Q: The target is methylated-DNA--protein-cysteine methyltransferase from Petrotogaceae.

Target sequence: MKTILSTDPGDIVIHIEGEKIVKIEFAKIKTSQIYDDKSKKFYDIIYSFLFGKLERVPITCFDMPGKTHFAKKVYNYLYMTEKGTVISYKELAQKVGNEKAYRVVGNLMKNNPLPIIIPCHRVIKSNGELGNFTPGIEWKEYLLNLEKYSIRR

Starting minibinder: MYFFTSKQIKKIYKELKKSKVKPIGEDKSGSKKYKFKDKKGQNLEIWILKDKDGEELVSNIQIIN

A model of the two together, with the target as the first chain:
């Protein structure tokens, strides 16, 4: 089942299986309906995270992604970062114990199945440039702006 | 650093509720903080968020020590 949260750059599509958010996607076509009471709970949690006072999506709402121990460490470290902060790809690799793996960290950000929840938008280049974002750089800018991070031009 | 599976989270939550431990604080998101020792002897901090419908969600769990 899915629910859709409409935003200025487009729709955030929240995929739900059982009692878990299993995937988040970004779409530019605005088509949506809020479905049953279960999907409304997850809509409200994501809405409260993006626009409200919720600092983190509760761990009961998803399974930590990552197929390897290193991937899980990267995603978990990133999950624990605070709104309005950023970290570089190299710094993130260093914090989880392998600074040489910054290219692997980049791939983990690209392949993150739970953007927003695992805030890959907070991972930027060491020089302060945003870097790539698979759904489009506009989404990365939007998410950082919601978190009140001042993007340099 | 440690990741709890859904099964582990449910087990810890049930143990917390049976312990009847009272919250020791609240974070800025409104989640209530609990401190308790699970059946494995782990000292845990657990954060419980109550949604609009009164349903409890485990926001986070951390091992202390």

A: Every structure and outcome here is a computed prediction, not an experimental measurement.

Q: Binder S59, in strand 4, forms a backbone-to-backbone hydrogen bond with target I59. Verdict on S59R?

A: Predicted to be detrimental. The variant has no reliable modelled placement on the target. A long, charged arginine may not fit where the two backbones come so close.

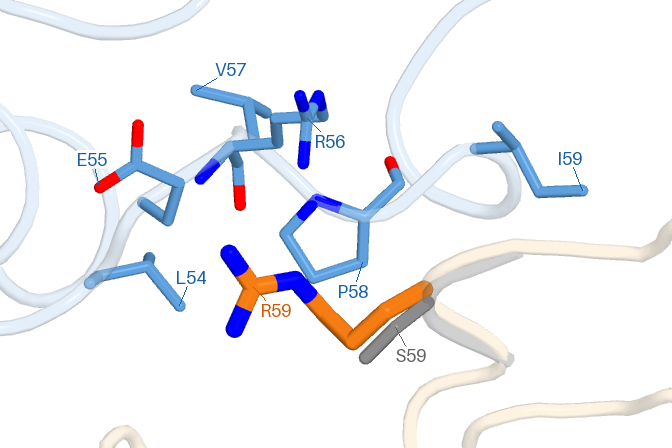
S59R overlaid on the earlier design's pose near target R56, P58 and I59, with the old side chain gray, the new one orange and target residues blue. In every panel, a dashed line is a polar contact in that particular model; only those that persist from model to model count as bonds in the text.

Q: Binder loop residue K28 forms a salt bridge with target E55, while the binder's own E55, in strand 4, grazes target K41. Is my colleague right that K28Y/E55Q binds more poorly than the current lead?

A: Yes, according to the prediction, and its docking is uncertain. Each substitution removes a charge near an opposite one on the target, so either could contribute.

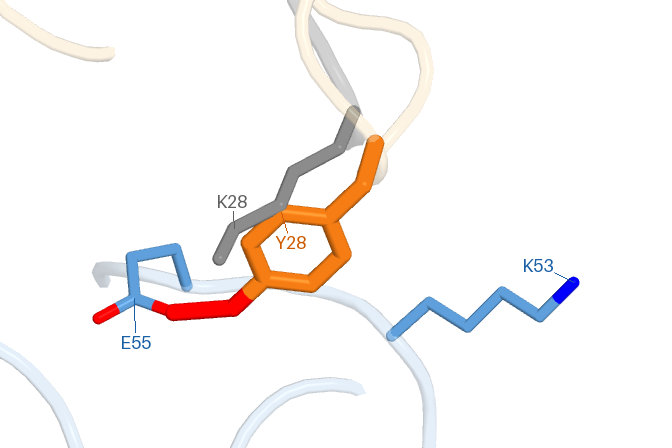
K28Y beside target K53 and E55.

Q: Binder loop residue F3 rests against target helix residues K72, K73 and N76, and S59 pairs with the target's I59 backbone. Summarise the binding consequence of F3Q/S59W.

A: Reduced predicted binding, with no dependable pose. Glutamine gives up an aromatic packing surface and tryptophan may crowd the backbone pairing, but their effects cannot be separated.

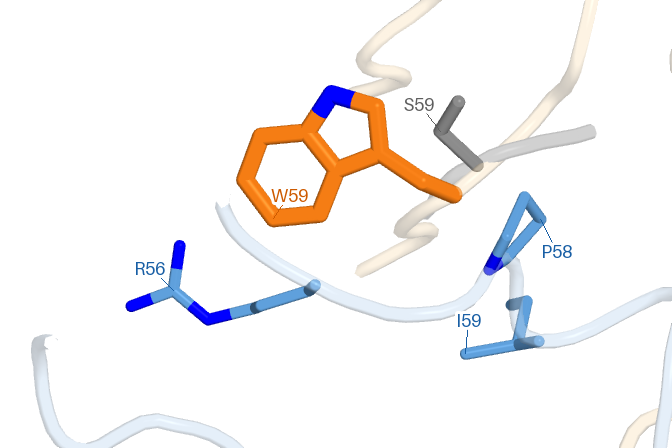
S59W beside target R56, P58 and I59.

Q: Binder I9, in helix 1, packs against target I59, and K28 pairs with target E55. Verdict on I9L/K28E?

A: Detrimental in the model, which cannot place this variant with confidence. Glutamate could turn attraction to target E55 into repulsion, and leucine's different branching may also matter.

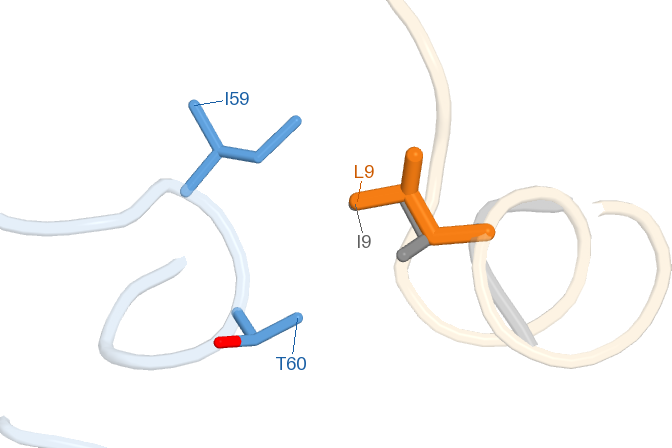
I9L overlaid on the earlier design's pose near target I59 and T60.

Q: Binder F3 lies on target K72, K73 and N76. Binder V58, in strand 4, packs against target I59 and T60 and hydrogen-bonds to both through its backbone. Does F3I/V58E bind more poorly, as my colleague thinks?

A: Yes, it is predicted to, and no clear binding arrangement emerges. A charge beside the target's hydrophobic I59 could be costly, as could losing the ring at position 3.

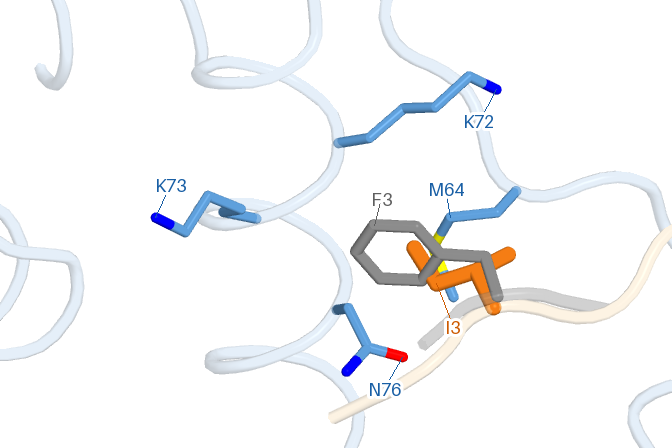
F3I overlaid on the earlier design's pose near target K72, K73 and N76.

Q: Binder I9 contacts target I59. Binder loop residue S29 hydrogen-bonds to the backbone of target K53 and E55 and touches L54. What does I9L/S29P do to binding?

A: It reduces predicted binding and leaves the pose unresolved. Proline has neither a hydroxyl nor a backbone NH to donate hydrogen bonds, though I9L may share the blame.

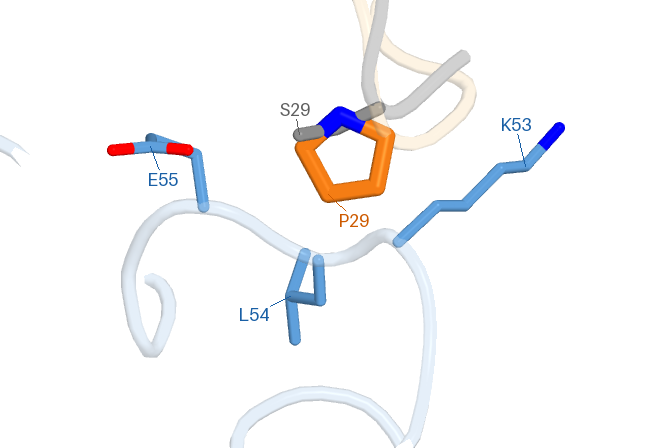
S29P overlaid on the earlier design's pose near target K53, L54 and E55.

Q: Binder loop residue T5 has no consistent contact with the target. Verdict on T5E?

A: Predicted to be beneficial, so this becomes the current lead. E5 makes no lasting contact either. Elsewhere, binder M1 gains packing against target Y77, and F3 loses it against K73. The contacts do not clearly explain the improvement.

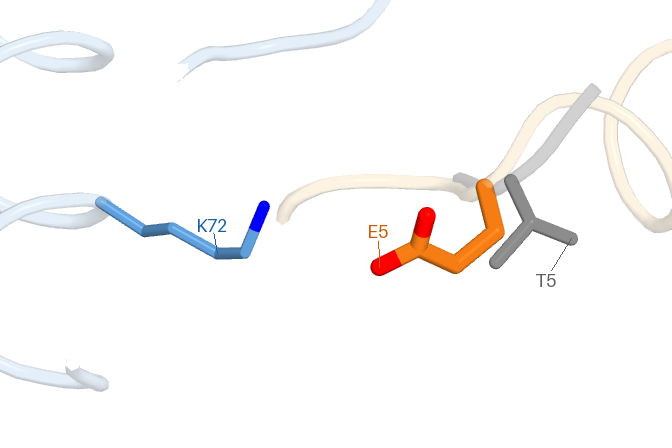
T5E with target K72.

Q: Binder D51, in strand 3, has no stable target contact. The backbone of binder S59 now hydrogen-bonds to target Y79 as well as I59. My colleague expects D51L/S59A to bind more poorly than the current lead. Is that so?

A: No, it is predicted to bind far more strongly, and both substitutions join T5E in the current lead. L51 packs against target K41, probably using the hydrocarbon part of the lysine, while the small A59 keeps both backbone bonds. Binder K52 loses a salt bridge with target D44, but also a potentially repulsive approach to K40. Neither substitution can be credited alone.

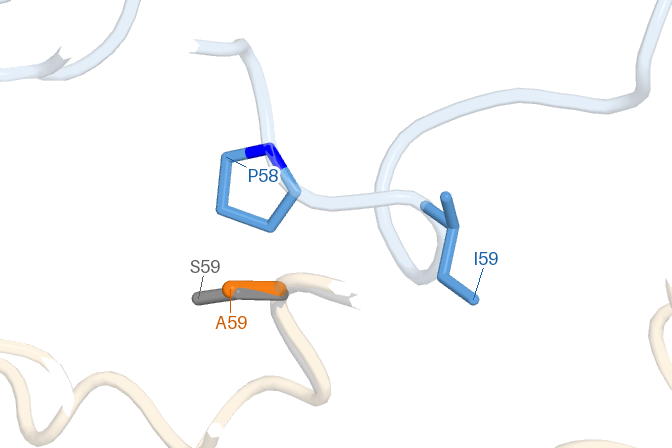
S59A beside target P58 and I59.

Q: Binder I9 still packs against target I59, and K28 still bridges to target E55. Summarise the effect of I9F/K28G.

A: Greatly reduced predicted binding, without a trustworthy pose. Phenylalanine may be too bulky against target I59, while glycine removes the charge and may loosen the loop.

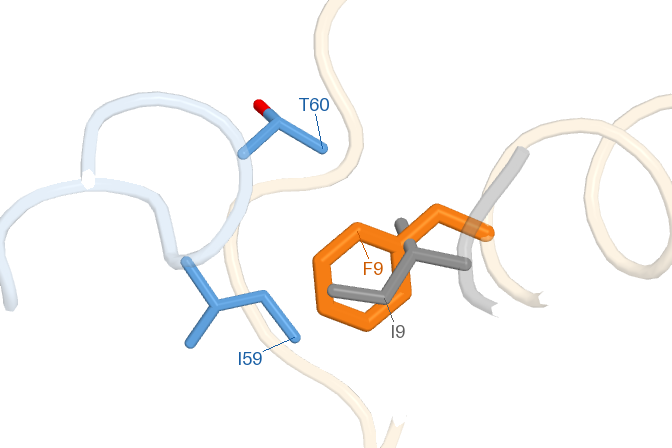
I9F beside target I59 and T60.

Q: Binder Q62, in strand 4, only brushes target M80. Verdict on Q62D?

A: Predicted to be detrimental. D62 makes no regular target contact. A shorter, charged side chain may suit the neighbourhood of a methionine poorly, though so faint a lost contact explains little.

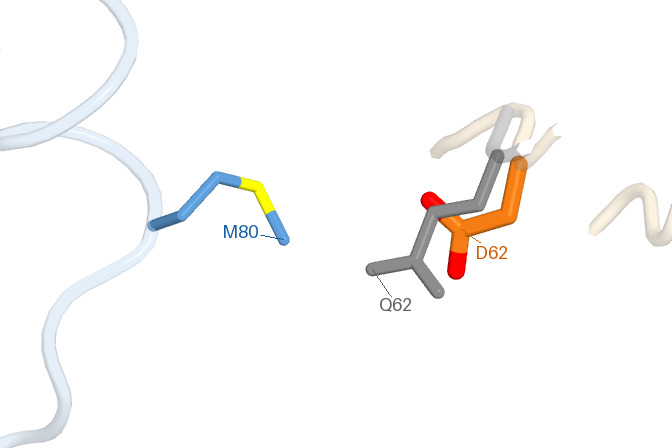
Q62D with target M80.

Q: In the binder's opening loop, Y2 lightly touches target N76, and F3 packs against K72 and N76. Is my colleague right that Y2H/F3Y binds more poorly?

A: No, predicted binding is stronger, and both substitutions enter the current lead. H2 and Y3 keep their predecessors' contacts, while binder S6 loses a hydrogen bond to target D63. Tyrosine preserves the ring against the target helix, but the contacts do not account for the gain.

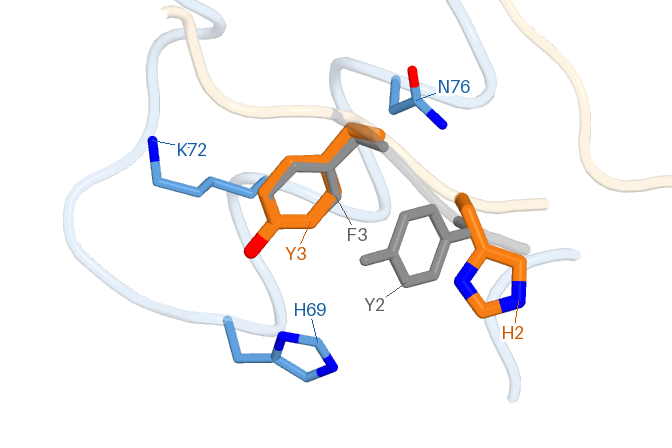
Y2H/F3Y beside target H69, K72 and N76.

Q: Neither binder K39, in a loop, nor binder E45, in strand 3, holds a contact with the target. What is the binding consequence of K39N/E45A?

A: Essentially unaltered predicted binding, so the current lead stays. The new residues also make no persistent contact, which probably explains the indifference.

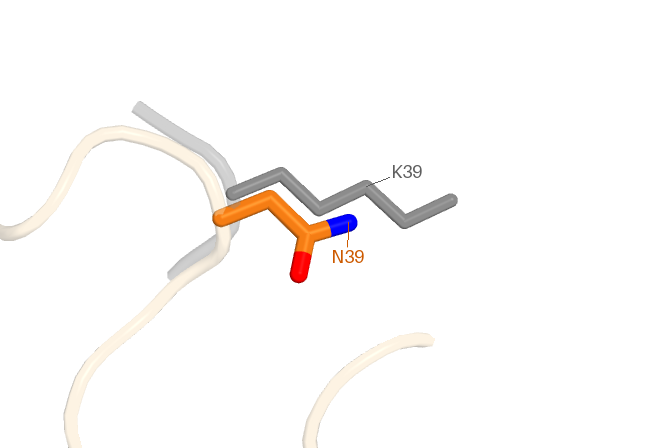
K39N, with no target residue close enough to draw.

Q: Binder Q42, in strand 3, likewise lacks a regular target contact, as does E45. Verdict on Q42R/E45A?

A: About neutral in the prediction, and neither substitution is kept. R42 and A45 do not engage the target, so changing charge here seems to matter little.

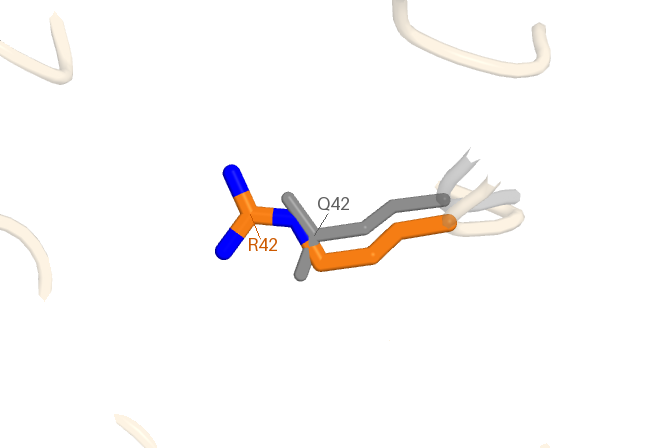
Q42R, with no target residue near enough to show.

Q: Binder E5 has no firm target contact, and S6, in helix 1, hydrogen-bonds to target K20. Does E5M/S6L bind more poorly, as my colleague believes?

A: Yes, far more poorly in the prediction. M5 finds no partner, and L6 trades the hydrogen bond for packing against target T60. Binder M1 gains contact with target N76, and K28 recovers its salt bridge with target E55, which the current lead lacks. These gains evidently fall short. Losing the serine hydroxyl may matter, as may removing the glutamate that helped earlier.

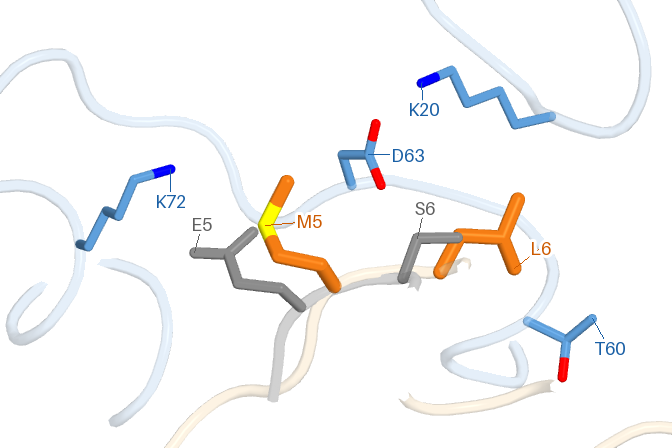
E5M/S6L with target K20, T60, D63 and K72.

Q: Binder H2 skims target N76, and Y3 rests on K72 and N76. Summarise what H2F/Y3E does to binding.

A: Predicted binding falls sharply. F2 packs against target N76, but E3 holds no contact, and binder M1 loses target M80. This happens even though binder S6 and K28 regain their links to target D63 and E55. The target helix seems to prefer a ring at position 3 over a charge complementary to K72, although H2F could contribute.

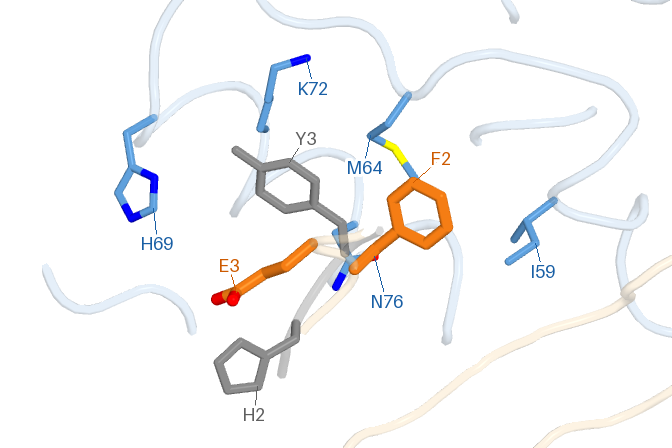
H2F/Y3E with target H69, K72 and N76.

Q: Binder I9 packs against target I59, and the backbone of binder A59 bonds to target I59 and Y79. Verdict on I9M/A59V?

A: Predicted to be detrimental. M9 touches target I59 and T60, and V59 keeps its backbone bonds while adding packing against R56 and P58. Binder S6 regains its bond to target D63. However, binder S29 loses both hydrogen bonds to the target backbone, and it and K28 now lean on target K53. The larger side chains may shift the binder enough to disturb that loop.

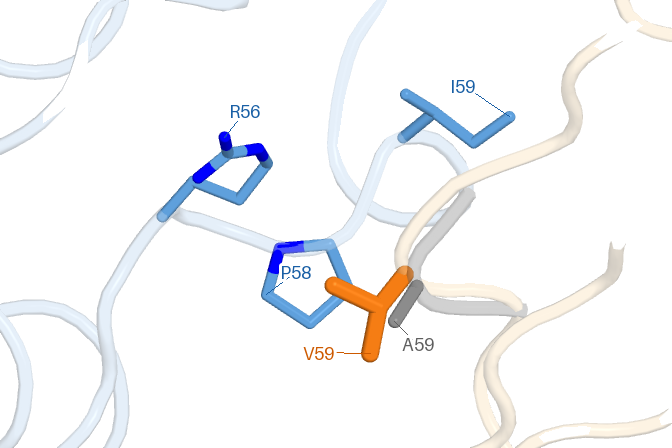
A59V beside target R56, P58 and I59.

Q: Binder E5 has no sustained target contact, and L49, in strand 3, just reaches target L54 and P58. Is my colleague right that E5T/L49A binds more poorly?

A: Yes, predicted binding is much weaker, and the placement is uncertain. Reverting to threonine undoes an earlier gain, while alanine may remove hydrophobic support beside the interface or within the binder's fold.

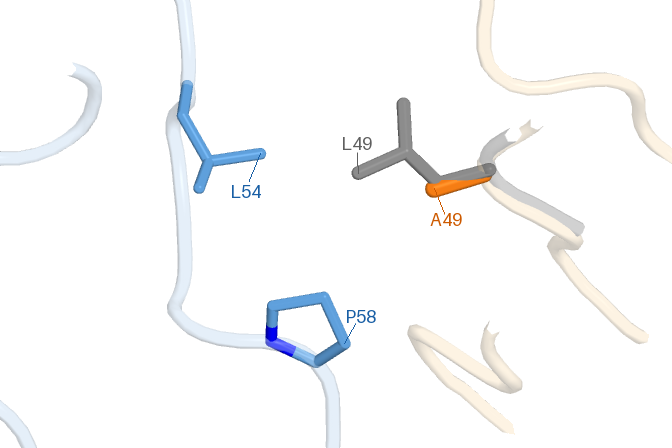
L49A overlaid on the earlier design's pose near target L54 and P58.

Q: Which design is best overall?

A: The one carrying Y2H/F3Y/T5E/D51L/S59A. It is predicted to bind far better than the start, with a confidently modelled interface.

Final sequence: MHYFESKQIKKIYKELKKSKVKPIGEDKSGSKKYKFKDKKGQNLEIWILKLKDGEELVANIQIIN

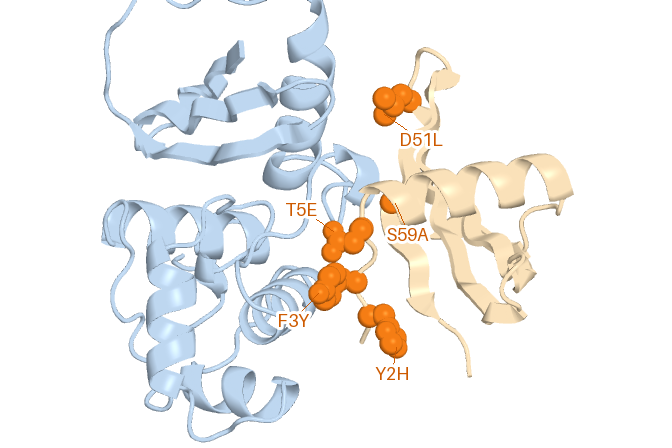
The whole final complex, with the target pale blue, the binder pale orange and side chains that differ from the start as orange spheres.

Q: What does this target want from a binder?

A: The predictions favor a strand whose backbone, at binder V58 and A59, pairs with target I59 and T60, with a small side chain at binder position 59. Around it, they favor aliphatic packing: binder I9, V58 and I61 against target I59, L57 against P58 and T60, and L51 against K41, which also forms a salt bridge with binder E55.

Along the target helix, the favored design has an aromatic ring at position 3 against K72 and N76, M1 against Y77 and M80, and N60 against M80. Small polar binder residues supply hydrogen bonds, S6 to target K20 and S29 to the backbone of K53 and E55. Glutamate is favored at binder position 5 despite lacking a lasting contact, while positions 39, 42 and 45 appear tolerant.

The predictions disfavor arginine at binder position 59 and aspartate at 62. From combined substitutions, they also caution against other large residues at 59, glutamate at 58, losing the ring at 3, shrinking L49, and replacing S6, I9, K28 or S29.